Side-chain changes in an antibody Fv designed against Doc toxin

Our target is Doc toxin, the death on curing protein, from Marinobacter.

Here is its sequence: MKPWKVILTDAALTDLDAILETTLEEFGTLQLKRYTEQIERAIRELEEAGNLAPLLKQRPDIRPGIATYPLAREGKASPHQFYLKMENDAHNQSIIILRVLHQRMDPEAHL

And here is the starting antibody Fv, with its heavy chain (HC) and light chain (LC) each numbered sequentially: VH: QVQLVQSGAEVKKPGASVKVSCKASGYPFTFYLIHWVRQAPGQGLEWMGYILPGSGRTKYNEKFKGKATMTSDTSASTAYMELSSLRSDDTAVYYCARDIEHNHGFAYWGQGTTVTVSS VL: DIVMTQSPSTLSASVGDRVTITCKASQSVGIYLAWYQQKPGKAPKLLISDASRLLSGVPSRFSGSGSGTEFTLTISSLQPDDFATYFCQQDGSDTHTFGQGTKLEIK

Co-folded model of the target and the binder:
Amino acid sequence: MKPWKVILTDAALTDLDAILETTLEEFGTLQLKRYTEQIERAIRELEEAGNLAPLLKQRPDIRPGIATYPLAREGKASPHQFYLKMENDAHNQSIIILRVLHQRMDPEAHL
Amino acid sequence: QVQLVQSGAEVKKPGASVKVSCKASGYPFTFYLIHWVRQAPGQGLEWMGYILPGSGRTKYNEKFKGKATMTSDTSASTAYMELSSLRSDDTAVYYCARDIEHNHGFAYWGQGTTVTVSS
Amino acid sequence: DIVMTQSPSTLSASVGDRVTITCKASQSVGIYLAWYQQKPGKAPKLLISDASRLLSGVPSRFSGSGSGTEFTLTISSLQPDDFATYFCQQDGSDTHTFGQGTKLEIK
Repeated sequence: MKPWKVILTDAALTDLDAILETTLEEFGTLQLKRYTEQIERAIRELEEAGNLAPLLKQRPDIRPGIATYPLAREGKASPHQFYLKMENDAHNQSIIILRVLHQRMDPEAHL
Repeated sequence: QVQLVQSGAEVKKPGASVKVSCKASGYPFTFYLIHWVRQAPGQGLEWMGYILPGSGRTKYNEKFKGKATMTSDTSASTAYMELSSLRSDDTAVYYCARDIEHNHGFAYWGQGTTVTVSS
Repeated sequence: DIVMTQSPSTLSASVGDRVTITCKASQSVGIYLAWYQQKPGKAPKLLISDASRLLSGVPSRFSGSGSGTEFTLTISSLQPDDFATYFCQQDGSDTHTFGQGTKLEIK
């Protein structure tokens, strides 16, 4: 399988900047480092597995074509998840990360 | 691979300012702190502070508050440190550095920028 | 701020010697202490993270130990390439302070 291209929108990057700033302010550099590693792991998983990524969850209840991908893993809690869509053509496969939101936030208010 | 490339050496007169750049490549620039470290001639390493590039959040060593200003340009993947009101005892090599993955410590360093302040 | 104090400031030794450098923190830093080697005109090189974790590519004659407030760097059999200045750094707080350095010189 070809690696999928994972693209973060400007909105998703802004979400991450705020999450990382809050993490640094509230918990310090040690927790910041751990959280950035979780984020990079999740991106790498999507790049490698694409639409077959095992934690990927289709969310037509939010909006047609939207899926979620959590940052939490066994033993590594996180309240945030990616909100994403997949873009396909004959030779290009991309995952577009639209937002990175706390799971208690209303996704329709932010999509 | 992770690489930090700094701007060239500077010679300044007392009272001037200088802005050192640190261009990052090989990793997601906004995900990691950039630290600045000073080393005066024949002296040890002094941690000056850090910036989180995406938000611009900074923390300064108290010794350098008012002397150093750290900024970043995320579109250019570049961190900056400006020193104001230069004095001869600001003569030093200035490094940018980034933390190692998974553990602690600065594994990635720029080559250093020599700032010389002389009348 | 956490003050990091290294001893000795200068150490004279011969090739083949076992040398030990000590770093003391004014407050506990847990295991979050790093050791660096620096040669003249070069950026520091990270040798050891998390008090005892040797970085890939660093010779096995280097080792680190300690936790809390007292830490040691040991070179089991000194080699010519090891004559340099060594720094510890606490990484367990947001201030990331360095020790003042230990210059290891040929005897």

Nothing here is measured by experiment; the structures and the effects on binding are all computed predictions.

We begin with isoleucine in place of HC Pro28, in the CDR-H1 loop, where the proline rests against the target's Glu40. Following this mutation, the target is predicted to be bound far better than by the starting design. The isoleucine makes no lasting contact of its own, although LC Asp94 now leans on target Thr29. Perhaps the benefit comes from removing proline, whose ring restricts the shapes a loop can take. This becomes our working design.

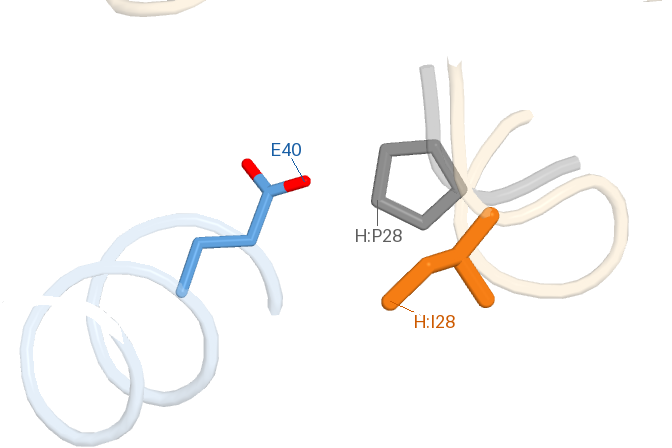
Isoleucine in place of HC Pro28 near target Glu40, with the old side chain gray, the new one orange and the target blue. Here and below, any dashes link polar atoms that lie close in one sampled model; the description keeps to bonds found in a majority of the models.

Two residues along, we have alanine in place of HC Thr30, which just grazes the target's Asp17 and Leu20. When this mutation is applied, modelled contact with the target weakens, so threonine stays. The alanine brushes only Asp17, and its neighbor HC Phe31 leaves target Ile39, Glu40 and Ile43 for Leu20. That suggests the threonine helps to seat the phenylalanine, a job alanine may be too small to do.

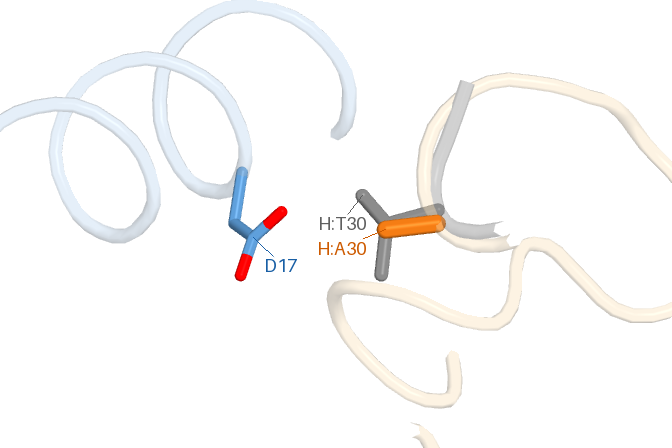
Alanine in place of HC Thr30, with target Asp17.

The next design has tyrosine in place of HC Leu33, a CDR-H1 residue nestled against target Thr29 and Leu32. Introduced into this binder, it is predicted to impair binding severely, and we keep leucine. No reliable bound arrangement emerges, so we have no new contacts to inspect. A reasonable guess is that the long, rigid tyrosine cannot fit the space that leucine fills.

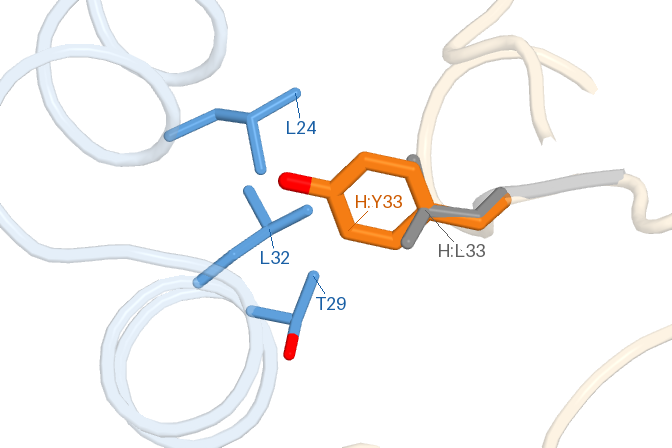
Tyrosine in place of HC Leu33, laid onto the earlier design's pose, with target Leu24, Thr29 and Leu32.

Now to CDR-H3, and proline in place of HC Gly105, which has no regular contact with the target. With this change, we expect the target to be bound far worse than by the working design. The antibody can no longer be placed on the target with confidence. Glycine allows backbone angles that proline forbids, so the loop may be losing a shape it needs. Glycine stays.

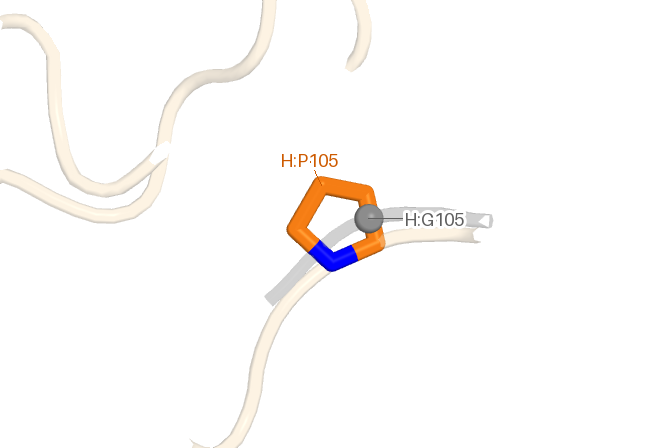
Proline in place of HC Gly105, with no target residue close enough to draw.

In CDR-H2, consider arginine in place of HC Tyr50, whose side chain lies against target Leu24 and Thr29. Once it is applied, the predicted hold on the target weakens, and we retain tyrosine. Arginine still reaches Leu24, but it loses Thr29, and LC Asp94 and LC His96 stop packing there too. Some packing is gained elsewhere, apparently too little to compensate. A broad ring probably suits this uncharged patch better than a flexible, charged chain.

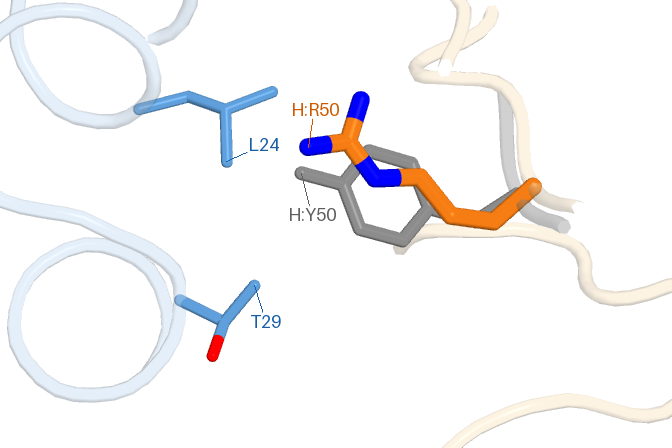
Arginine in place of HC Tyr50, with target Leu24 and Thr29.

What about valine in place of HC Tyr50, facing the same target Leu24 and Thr29? This mutation greatly impairs computed binding, so the working design stands. There is no dependable complex to examine. Valine is hydrophobic but short, and together with the arginine result, that suggests the position needs both reach and a flat, nonpolar face.

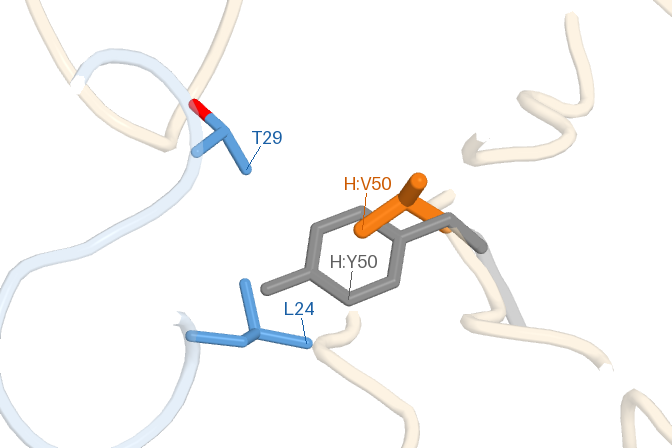
Valine in place of HC Tyr50, with target Leu24 and Thr29.

Staying in CDR-H2, we have lysine in place of HC Gly54, which lightly touches target Asp17. Following this mutation, the target is predicted to be bound far worse, and glycine remains. You might picture a salt bridge to the aspartate, but no convincing bound structure appears. The loop may need glycine's flexibility, or there may be no room for a long side chain.

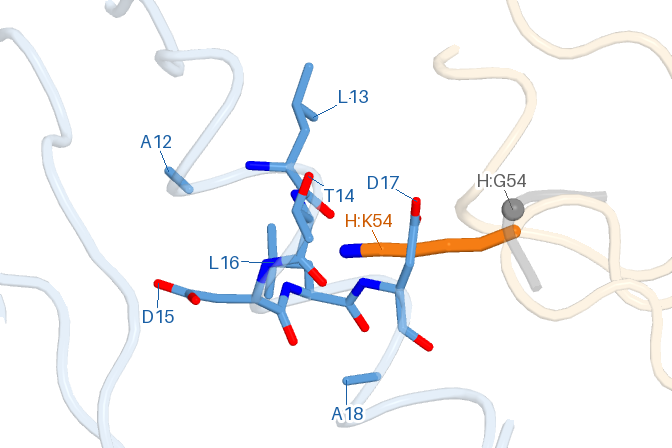
Lysine in place of HC Gly54, laid onto the earlier design's pose, with target residues Ala12 through Ala18.

Back in CDR-H3, take arginine in place of HC Ile100, which makes a backbone hydrogen bond to target Lys33. When this is applied, contact with the target is expected to strengthen. Arginine keeps that backbone bond, and the gains appear elsewhere: HC Asp99 packs against Lys33 and forms a salt bridge with it, while HC Arg57 settles against target Glu21. The effect therefore looks indirect, perhaps through better positioning of the loop around the lysine. Arg100 joins Ile28 in the HC of the working design.

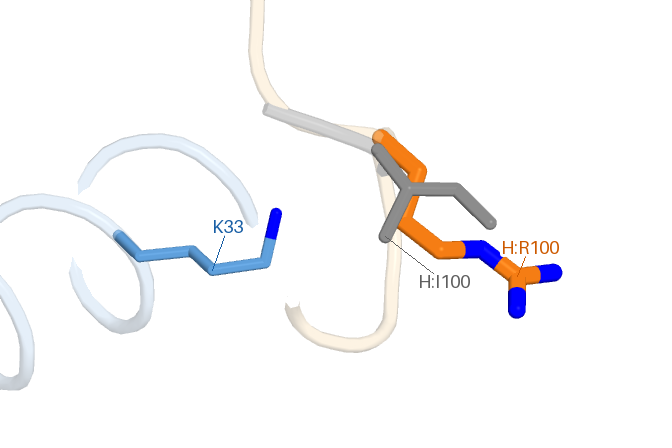
Arginine in place of HC Ile100, with target Lys33.

In the same loop comes aspartate in place of HC His104, which sits against target Leu30 and Lys33. In this binder, the mutation impairs predicted binding, so histidine stays. Aspartate loses Leu30 and only skims Lys33, and HC Glu101 loses its backbone hydrogen bond to that lysine. An opposite charge seems a poor exchange for a ring that can cover the leucine and the lysine's carbon chain.

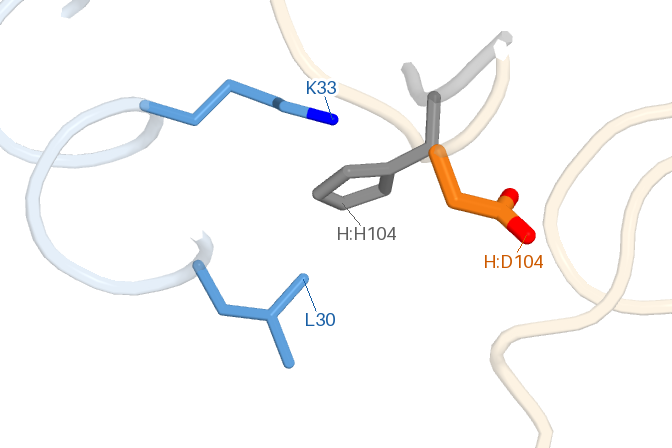
Aspartate in place of HC His104, with target Leu30 and Lys33.

Next is lysine in place of HC Gly54 with HC Arg100 now present; the glycine still grazes target Asp17. After this change, the modelled target is bound far worse than by the working design. Again the complex is too uncertain to read, and we keep glycine. Whatever limits this position, probably space or backbone shape, the change in CDR-H3 does not relieve it.

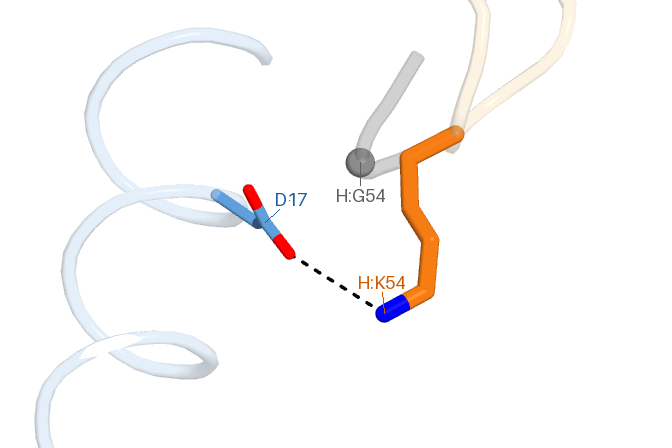
Lysine in place of HC Gly54, with target Asp17.

We return to CDR-H1 for asparagine in place of HC Thr30, which now brushes target Leu13, Asp17 and Leu20. With it applied, predicted binding persists about unchanged, and threonine is retained. Asparagine packs against Leu13 and hydrogen-bonds to Asp17, yet these contacts bring no clear advantage. Recalling alanine, we might infer that a modest polar side chain is useful here, and that either of these will serve.

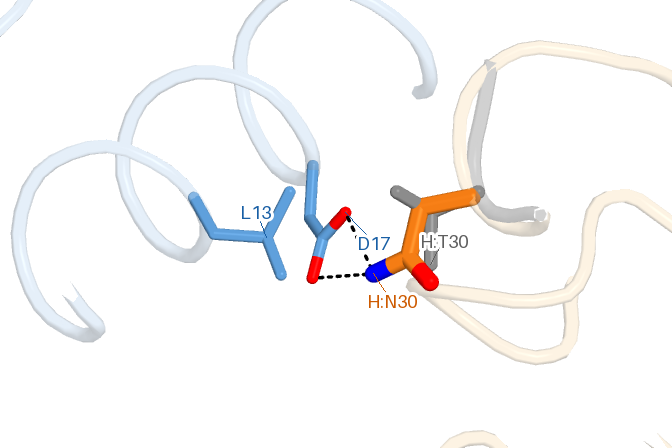
Asparagine in place of HC Thr30, with target Leu13 and Asp17.

Nearby, we have glycine in place of HC Tyr32, which both presses on target Glu40 and hydrogen-bonds to it. Introduced here, the mutation has little effect on computed binding, and we stay with tyrosine. Glycine makes only glancing contact with target Thr36. Meanwhile HC Glu101 gains a salt bridge to target Arg44, though it also nears the like-charged Glu40 and loses its backbone bond to Lys33, and HC Leu52 picks up target Glu21. These rearrangements may offset the missing ring.

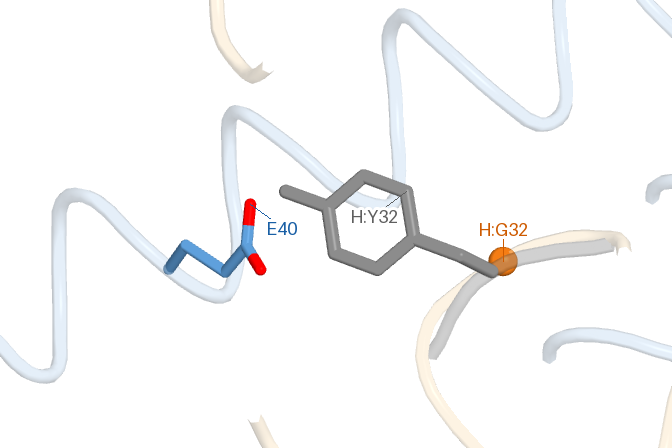
Glycine in place of HC Tyr32, with target Glu40.

Over in CDR-L3, consider valine in place of LC Asp91, at the very edge of contact with target Leu30. Following this mutation, the target is predicted to be bound better, and we carry valine forward. The contacts do not explain why: valine touches Leu30 just as lightly, and LC His96 stops packing against target Thr29. One possibility is that it helps to remove a charge from beside a hydrophobic residue.

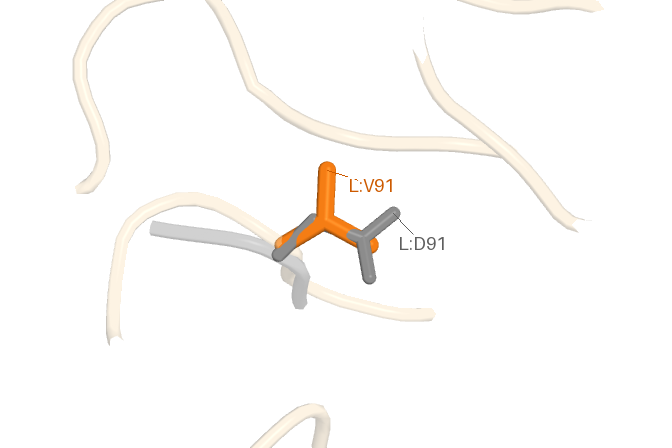
Valine in place of LC Asp91, with no target residue close enough to draw.

On this background comes tyrosine in place of HC Leu33, which still lies against target Thr29 and Leu32. When it is applied, the expected hold on the target weakens sharply, so leucine remains. As before, there is no trustworthy placement of the antibody, which fits the idea of a space too tight for tyrosine.

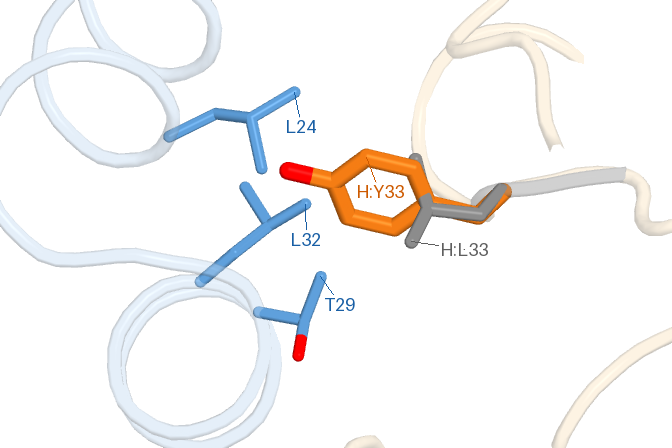
Tyrosine in place of HC Leu33, overlaid on the earlier design's pose beside target Leu24, Thr29 and Leu32.

In CDR-L1, we have lysine in place of LC Tyr32, which covers target Leu30 and hydrogen-bonds to Arg34. This mutation impairs modelled binding, and tyrosine stays. The lysine finds no steady partner, and LC His96 trades its hydrogen bond to target Thr29 for packing. Tyrosine probably suits this spot because it offers a ring to the leucine and a polar group to the arginine, whereas lysine brings a like charge toward Arg34.

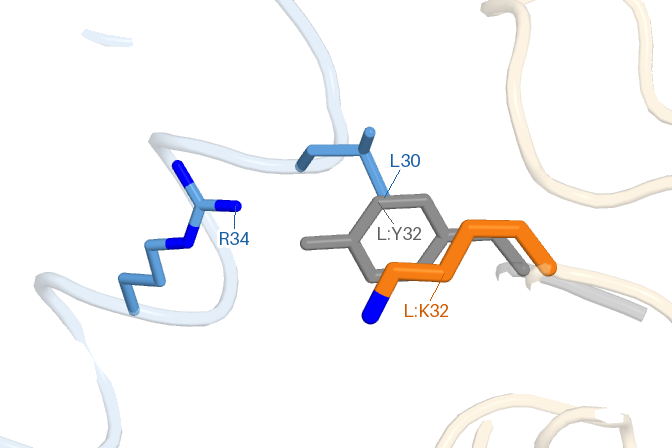
Lysine in place of LC Tyr32, with target Leu30 and Arg34.

Now take leucine in place of HC Ile28, which at this stage skims target Leu8 and Leu13. With this change, we expect the target to be bound about as well as by the working design, which keeps isoleucine. Leucine brushes target Ile43 instead. Since neither isomer packs firmly, the earlier gain here plausibly owes more to losing proline than to any particular contact.

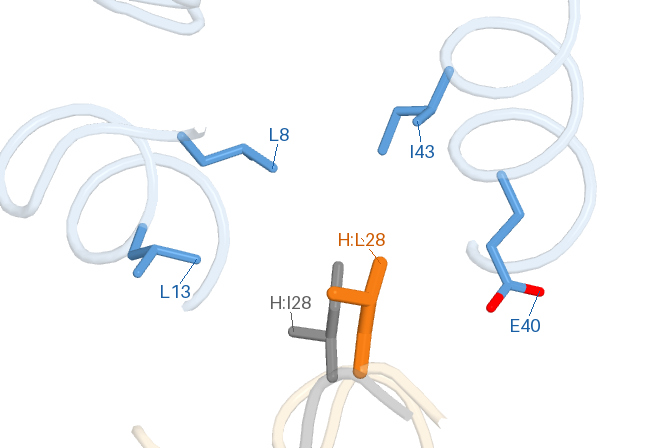
Leucine in place of HC Ile28, with target Leu8, Leu13, Glu40 and Ile43.

Then there is asparagine in place of LC His96, a CDR-L3 residue that hydrogen-bonds to target Thr29. Once it is applied, predicted binding stays about the same, and histidine is retained. Asparagine makes no lasting contact, and HC Arg57 loses its salt bridge to target Glu21. Neither interaction appears essential in this setting.

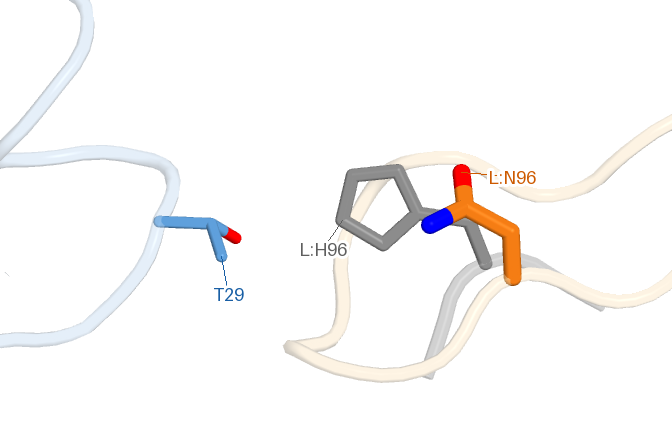
Asparagine in place of LC His96, with target Thr29.

So the best design overall has isoleucine in place of HC Pro28, arginine in place of HC Ile100 and valine in place of LC Asp91. It is predicted to bind far better than the starting design, and its interface is modelled with confidence.

Here is its sequence: VH: QVQLVQSGAEVKKPGASVKVSCKASGYIFTFYLIHWVRQAPGQGLEWMGYILPGSGRTKYNEKFKGKATMTSDTSASTAYMELSSLRSDDTAVYYCARDREHNHGFAYWGQGTTVTVSS VL: DIVMTQSPSTLSASVGDRVTITCKASQSVGIYLAWYQQKPGKAPKLLISDASRLLSGVPSRFSGSGSGTEFTLTISSLQPDDFATYFCQQVGSDTHTFGQGTKLEIK

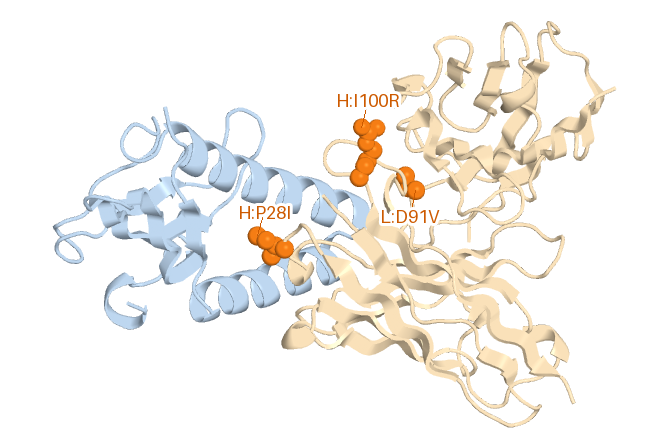
The whole final complex, with the target pale blue, the binder pale orange and the side chains that differ from the start as orange spheres.

What, then, does this target want from a binder? The predictions favor well-fitted packing across its helical residues Leu24, Thr29, Leu30 and Leu32: leucine at HC 33, tyrosine at HC 50 and LC 32, and the histidine ring at HC 104. Target Lys33 is held by backbone hydrogen bonds from CDR-H3 and by the negative charge of HC Asp99. In the modelled complex, HC Phe31 also covers target Leu16, Ile39 and Ile43, HC Leu52 meets Leu20 and Leu24, HC Arg57 pairs with Glu21 and Glu25, and LC Asp94 hydrogen-bonds to Thr29, although these binder residues, like Asp99, are never varied.

Around that core, the predictions favor isoleucine or leucine at HC 28, threonine or asparagine at HC 30, arginine at HC 100, valine at LC 91, and glycine at HC 54 and HC 105. They tolerate glycine at HC 32 and asparagine at LC 96. They argue against proline at HC 28 or HC 105, extra bulk at HC 33 or HC 54, trimming HC 30 to alanine or HC 50 to valine, and exchanging a well-packed ring for a charged side chain, even when an opposite charge lies nearby.